# A minibinder against a Zooshikellaceae terminase

The binder covers a mostly helical surface of a terminase from Zooshikellaceae, whose sequence here may represent a single domain. Nonpolar side chains lie amid charged and polar ones, and loops add further polar groups. All structures and binding effects described here are inferred by computation, not observed.

Target sequence: MLSLAMRQRQREAQEAKAEHMPFSPDNAFASLANAKKFCQLQLCSLRLDLAQISKLKNYPEKAEFKRTLIDKYQHYLDGYLASGLEHPNEILVYMVIWHFDTNQLFIAYKLAKMAIQQNQPMPETFKRRDVTTFACDEVLRAMERKIEHSDIIFNLVLEDLQNGTWDVIPEIKARYFKIAGTRAEENNQLDDALLYFEKAHNTWEKIGVKTKLEKLRNKLTK

Starting binder: MKRKLTLSETFDEAIRLIAEEIRENGLEKEDKEEVLRRVYEKYADDLADRLVGSNDDDSPESKKKIVDSIFDSVGSSWNLVWILAQRQ

Modelled complex:
């Protein structure tokens, strides 16, 4: 069985050969140039599907249609991700969005992490102009709605915020720390709660945890 | 005394163990249930024991529920997990 490095070298050699062939569906991911052309074909289909979403009248109908779109674009996305190629890819970003919209939080998080690593932009029509901020907001919304597994995904995002792989405005980062402090306190992890509330305050003083800090510090020193 | 793992490292380790099981036993993408069963039976308790730093309580029961949730998530996203395992 080939090592991971040997498989990557083999893939790179195949890409070099494919650059001399005309584009076809059979060699769609054989080179960066072919992958970009194939993505452009997907984007034509995407534009029609987005227009169809806008015609639907209610959230349940939109959500069900988005589930069909996830199925529709799955084979393409699997190929793109398996290729190891990276280019601007609005299909990847809409798959992040649609998995959040349909409460498939683990897949949404993993795709978001990949999209962030690739520096993928959000579509221009979205209020949040970067994938990281969008994903952070969606995880908080899922927490508020008590969506299954939202707490484990919250903890994954919290780790990414703390280690710097996810970078967002201070207001959002502080909100994550405040929530983490509250959850730690609810679980009687008072030292952890103090640390998180301190992080929240130091990140953005207006988050409003100063009284909570004083109470916890007094409780832990007694 | 094995190295403790953060939540993210526990997810990554689960995927690495899946990749190892696939490679060692010549398993295929269609063997999802067998791969997951083998890895869970061999390693779920070890992963739960090594998990630290979650914002949840530290009881063995809570840690095991988190690991169970990891395997549920992996199972429900097998296409993506397979891709990640091949890239190990």
């Amino acid at each position: 069985m080939l090592s991971l490095a040997m498989r990557q070298r083999q893939r790179e050699a195949q890409e070099a050969k494919a650059e001399h062939m005309p584009f076809s569906p059979d060699n769609a991911f054989a080179s960066l140039a072919n992958a970009k052309k194939f993505c452009q074909l997907q984007l034509c289909s995407l534009r029609l599907d987005l227009a169809q979403i806008s015609k639907l009248k209610n959230y349940p109908e939109k959500a069900e249609f988005k589930r069909t779109l996830i199925d529709k674009y799955q084979h393409y996305l699997d190929g793109y991700l398996a290729s190891g190629l990276e280019h601007p890819n609005e299909i990847l970003v809409y798959m992040v969005i649609w998995h959040f919209d349909t409460n498939q939080l683990f897949i949404a998080y993993k795709l978001a992490k990949m999209a962030i690593q690739q520096n993928q932009p959000m579509p221009e029509t979205f209020k949040r102009r970067d994938v990281t901020t969008f994903a952070c907001d969606e995880v908080l919304r899922a927490m508020e709605r008590k969506i299954e597994h939202s707490d484990i995904i919250f903890n994954l995002v919290l780790e990414d915020l703390q280690n710097g792989t996810w970078d967002v405005i201070p207001e959002i980062k502080a909100r994550y720390f405040k929530i983490a402090g509250t959850r730690a306190e609810e679980n009687n992890q008072l030292d952890d709660a103090l640390l998180y509330f301190e992080k929240a305050h130091n990140t953005w003083e207006k988050i409003g945890v100063k009284t909570k800090l004083e109470k916890l510090r007094n409780k832990l020193t007694k | 005394m094995k190295r403790k793992l953060t939540l993210s490292e526990t997810f990554d380790e689960a995927i690495r163990l899946i990749a190892e099981e696939i490679r060692e036993n010549g398993l295929e993408k269609e063997d999802k249930e067998e791969v997951l069963r083998r890895v869970y039976e061999k390693y779920a308790d070890d992963l739960a024991d090594r998990l630290v730093g979650s914002n949840d309580d530290d009881s063995p029961e809570s840690k095991k529920k988190i690991v169970d949730s990891i395997f549920d998530s992996v199972g429900s996203s097998w296409n993506l997990v397979w891709i990640l395992a091949q890239r190990q």

The binder's first helix lies against target Phe106, Ile152, Asn155 and Leu156. Its third helix runs from target Phe106, Ile107 and Lys110 toward Asp78 and Leu81, while a binder loop meets target Arg183 and Asn187. Replacements are always in the binder. Each variant is built on and compared with the reference, the best design so far.

## The end of the third helix and the loop

Q86L/R87A replaces binder Gln86, which has no steady target contact, and Arg87, which hydrogen-bonds to the backbone of target Leu81. Computed binding goes down sharply. The variant cannot be placed reliably on the target, so no contacts explain the drop, and neither replacement can be singled out.

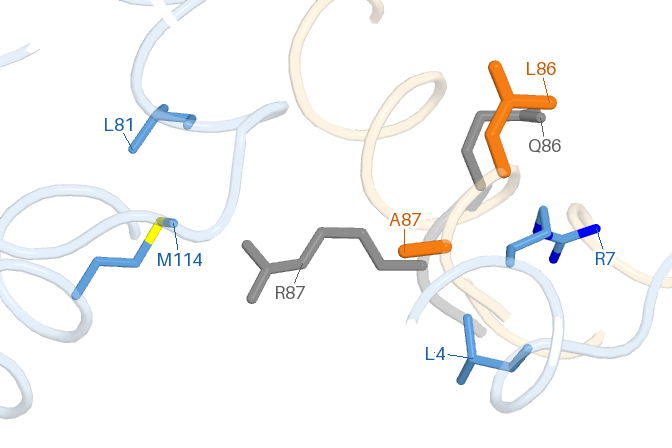
Q86L/R87A laid onto the reference pose near target Leu4, Arg7, Leu81 and Met114, with old side chains gray, new ones orange and target residues blue. The close-ups each come from a single predicted structure, whose polar contacts are dashed; only those that persist from model to model count as bonds in the text.

S54L changes a loop serine with no lasting target partner. The variant ranks about the same and is set aside. The leucine only grazes target Gln189, although binder Asn55 gains a hydrogen bond to target Asn155.

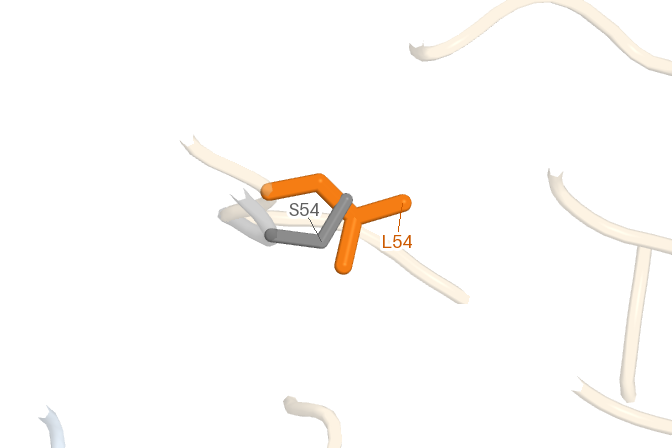
S54L, with no target residue near enough to draw.

## The first and third helices

L7I/L80K alters binder Leu7, which rests on target Ile152, Asn155 and Leu156 and bonds through its backbone to Glu159, and binder Leu80, which meets target Lys110. The pair is predicted to impair binding severely. The pose shifts: binder Lys80 hydrogen-bonds to target Gln74 and His99, the new isoleucine keeps only target Leu156, and binder Phe11 leaves target Ile152 and Leu156. Lost nonpolar packing probably outweighs the new bonds, though either replacement could be responsible.

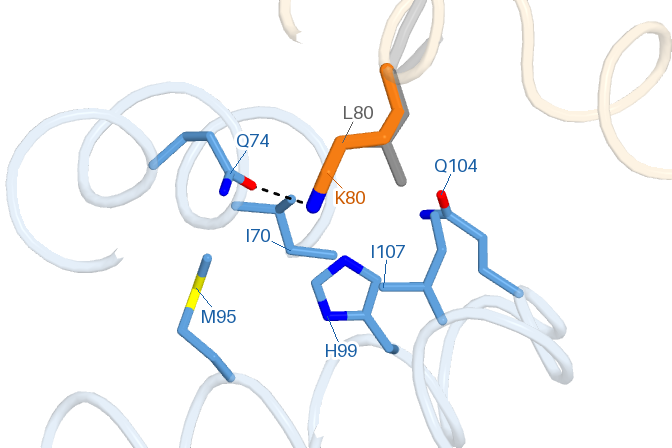
L80K, with the old binder laid onto the new pose, near target Gln74, His99 and Ile107.

## The loop beside target Gln189

D58H replaces an aspartate that just brushes target Gln189. Computed binding goes up, and this variant becomes the reference. The histidine lies against target Gln189 and hydrogen-bonds to Asp192, while the backbone of binder Asp56 bonds to target Asn187. These contacts, or the removal of a negative charge near target Asp192, may help in this version of the loop.

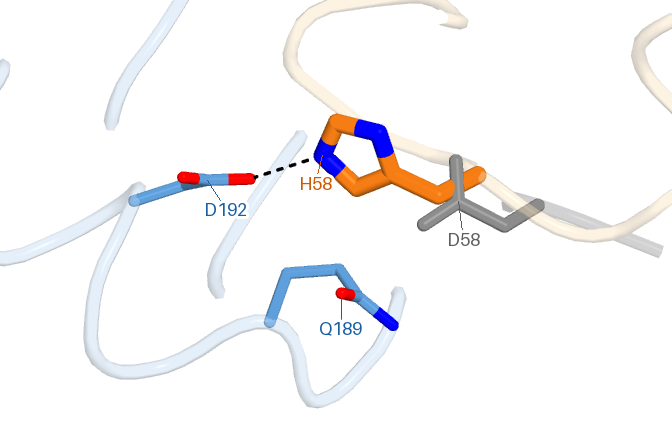
D58H with target Gln189 and Asp192.

S54L/D56G changes binder Ser54, now in slight contact with target Asn155, and binder Asp56, which has a salt bridge to target Arg183 and the backbone bond to Asn187. The modelled interaction gets stronger, and both replacements are carried forward. The leucine settles on target Asn155 and the glycine backbone bonds to target Gln189. Binder Asn55 now leans on target Arg183, while binder His58 loses its hydrogen bond. Glycine may let the loop reseat itself, since S54L alone is neutral in the starting design, but D56G is never tested separately.

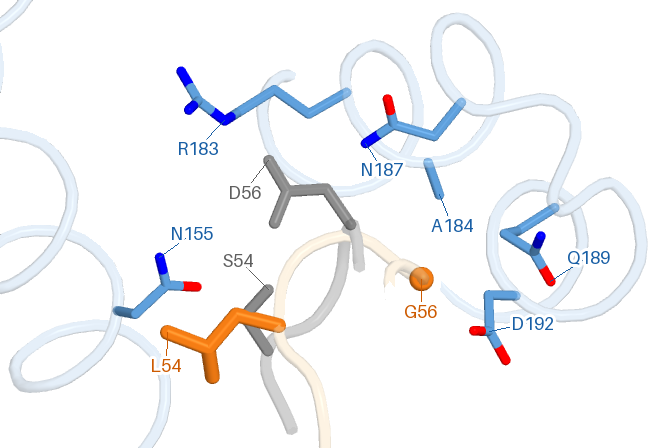
S54L/D56G with target Asn155, Arg183, Asn187 and Gln189.

## The patch around target Ile152

L7N puts a polar amide in place of the leucine lying on target Ile152, Asn155 and Leu156. The variant ranks far worse. Asparagine keeps the first two contacts and the backbone bond to target Glu159 but loses Leu156, and some third-helix contacts also lapse. Because the two side chains are similar in size, the likely cost is burying a polar group against nonpolar ones.

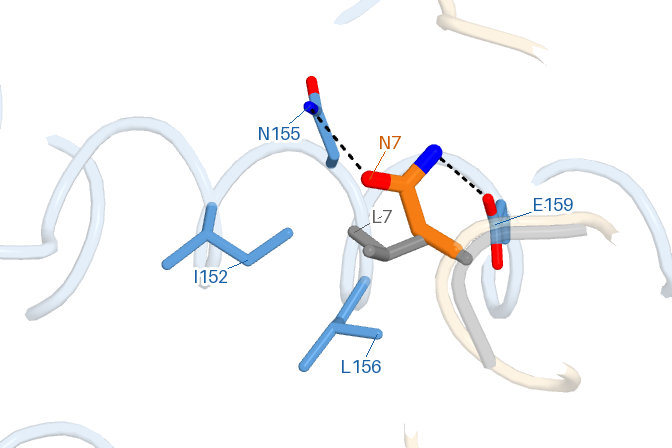
L7N with target Ile152, Asn155, Leu156 and Glu159.

S73I replaces a third-helix serine that sits against target Phe106. It is predicted to boost binding and joins the reference. Isoleucine spans target Phe106, His149 and Ile152, plausibly covering nonpolar surface that serine leaves open. Binder Asn55 and His58 also pick up hydrogen bonds to target Asn155 and Asp192, respectively.

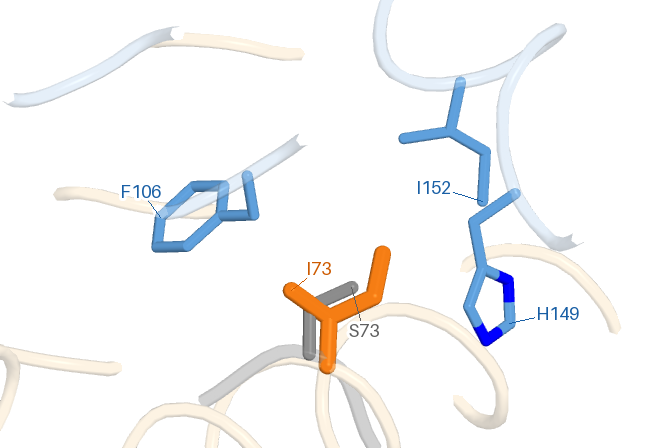
S73I with target Phe106, His149 and Ile152.

## The loop and the adjoining third helix

L54V shortens the binder side chain resting on target Asn155. Computed binding holds level, so leucine stays. Valine makes the same contact, suggesting that either aliphatic shape serves.

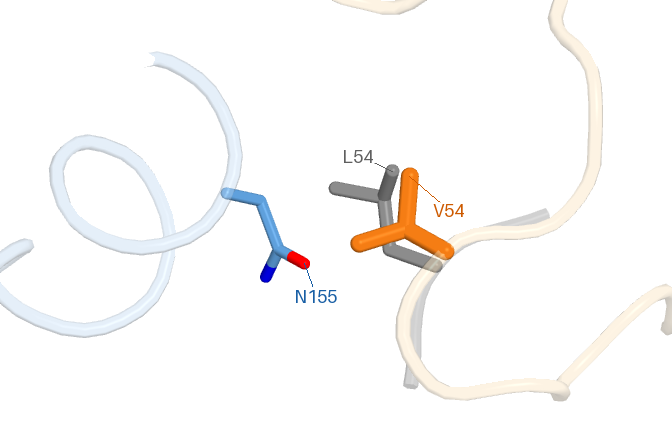
L54V with target Asn155.

S69L enlarges a serine that skims target His149 and Ile152. The ranking hardly moves, and the reference stands. Leucine makes firmer contact with target Ile152, while binder Asp72 loses both its hydrogen bond to target His149 and its proximity to the like-charged Glu148. These changes may offset one another.

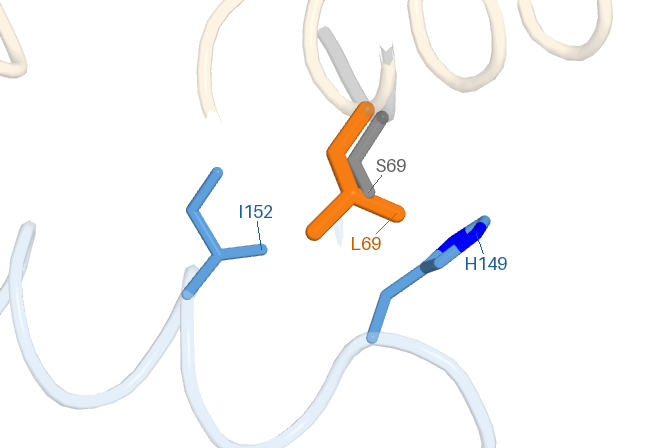
S69L with target His149 and Ile152.

D57H replaces a loop aspartate in glancing contact with target Asn187. The modelled interaction is about as strong as before, and aspartate is retained. Histidine lies against that asparagine and hydrogen-bonds to it, so the contacts do not explain the lack of gain.

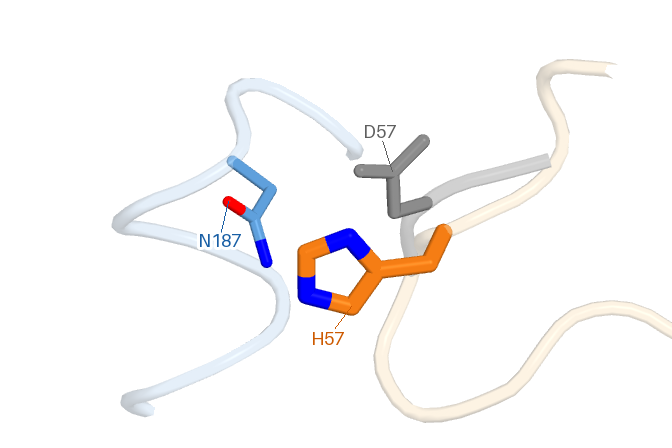
D57H with target Asn187.

I66R puts a long, charged side chain where isoleucine scarcely reaches target Ile152. Predicted binding is essentially unchanged, as is the reference. Arginine sits more fully against that residue, but perhaps too near the edge of the interface to matter.

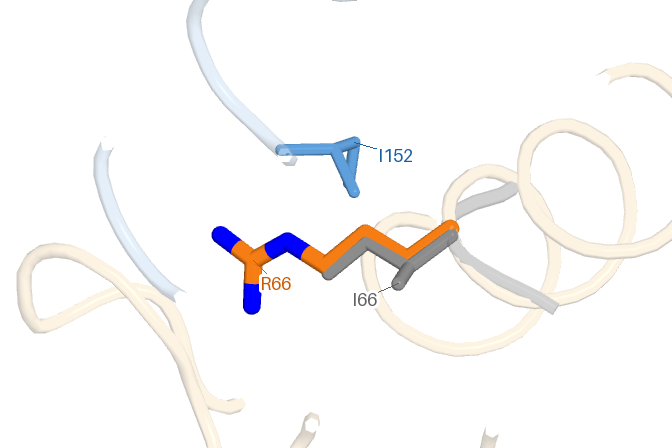
I66R with target Ile152.

## The helices over target Phe106 and Leu156

I73T exchanges the isoleucine spanning target Phe106, His149 and Ile152 for a smaller, more polar branched residue. Computed binding goes down. Threonine keeps the first two contacts but, like serine, misses target Ile152, supporting the inference that nonpolar reach matters here.

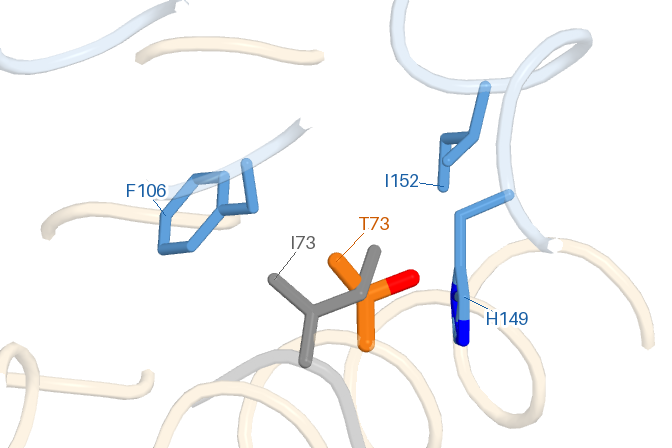
I73T with target Phe106, His149 and Ile152.

S8Y replaces a serine whose backbone hydrogen-bonds to target Glu159. The variant ranks level with the reference and is not kept. Tyrosine preserves the bond and adds contact with target Lys113 and Leu156, so the backbone may count for more than the side chain.

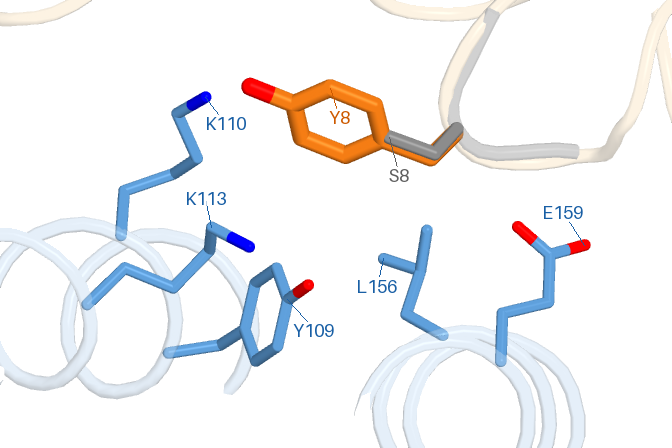
S8Y with target Lys113, Leu156 and Glu159.

L7F/L80I changes binder Leu7, on target Ile152, Asn155 and Leu156, together with binder Leu80, now on target Ile107 and Lys110. The modelled interaction gets much weaker. Phenylalanine keeps its predecessor's partners, whereas isoleucine trades both of its for target Phe106, and binder Asn55 and His58 lose hydrogen bonds. The bulkier ring or the altered branching could disturb the fit, but their effects cannot be separated.

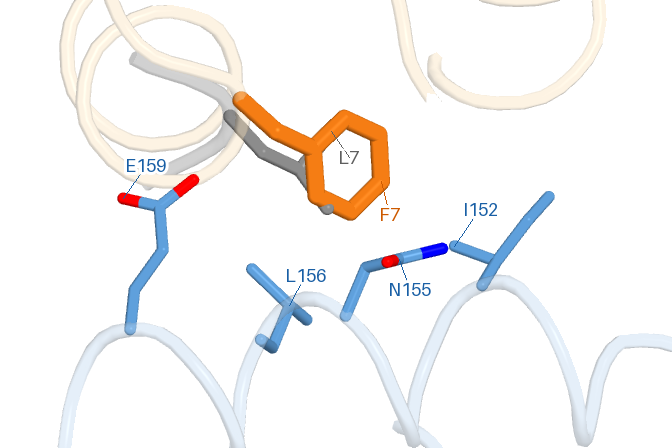
L7F with target Ile152, Asn155, Leu156 and Glu159.

## The polar edges

H58D restores aspartate where histidine touches target Gln189 and bonds to Asp192. Computed binding barely changes, and histidine stays. The aspartate has no steady partner, but the backbone of binder Gly56 now bonds to target Asp192. The altered loop may compensate, which would make the earlier benefit of histidine dependent on its surroundings.

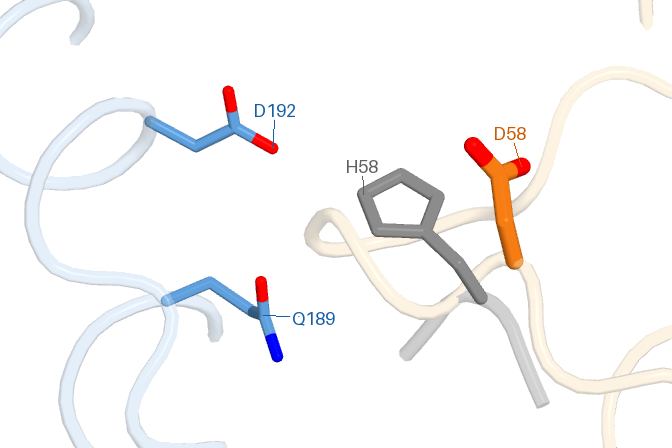
H58D with target Gln189 and Asp192.

R87M removes the arginine that bonds to the backbone of target Leu81. The variant ranks about the same, and arginine remains. Methionine only brushes that leucine, so the bond appears dispensable here, and its loss alone is unlikely to explain the Q86L/R87A result.

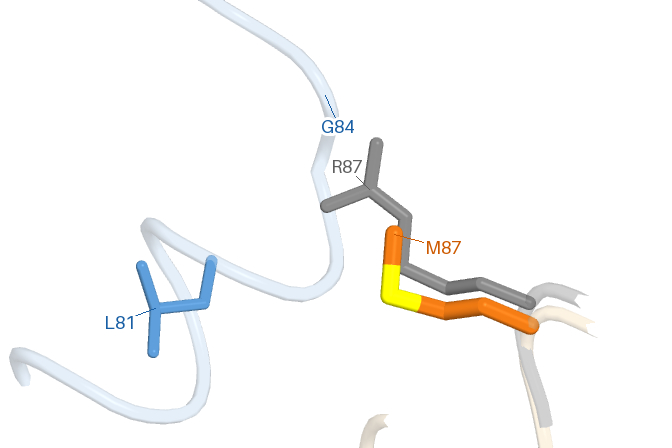
R87M with target Leu81 and Gly84.

## The whole interface

The best design carries S54L/D56G/D58H/S73I. It ranks far better than the start, and its interface is predicted with confidence.

Final binder: MKRKLTLSETFDEAIRLIAEEIRENGLEKEDKEEVLRRVYEKYADDLADRLVGLNGDHSPESKKKIVDSIFDIVGSSWNLVWILAQRQ

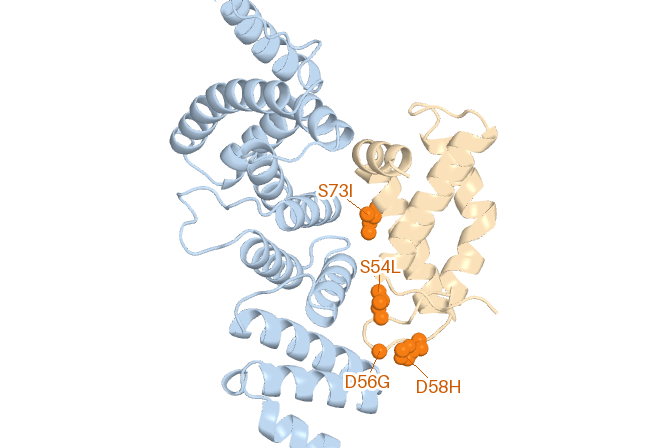
The final complex, with the target pale blue, the binder pale orange and side chains that differ from the start as orange spheres.

The predictions favor nonpolar coverage of target Phe106, Ile152 and Leu156, supplied by binder Leu7, Ile73 and Phe11, although the last is never varied. They favor keeping leucine at binder positions 7 and 80, with the evidence for 80 coming only from paired replacements. In the binder loop, they support Gly56 alongside leucine or valine at 54, while His58 helps in only one setting.

The changes to avoid are polar side chains at binder positions 7 and 73, reshaping Leu7 and Leu80 together, and the Q86L/R87A pair. Extra contacts from binder positions 8, 57, 66 and 69 are tolerated but bring no predicted gain in binding.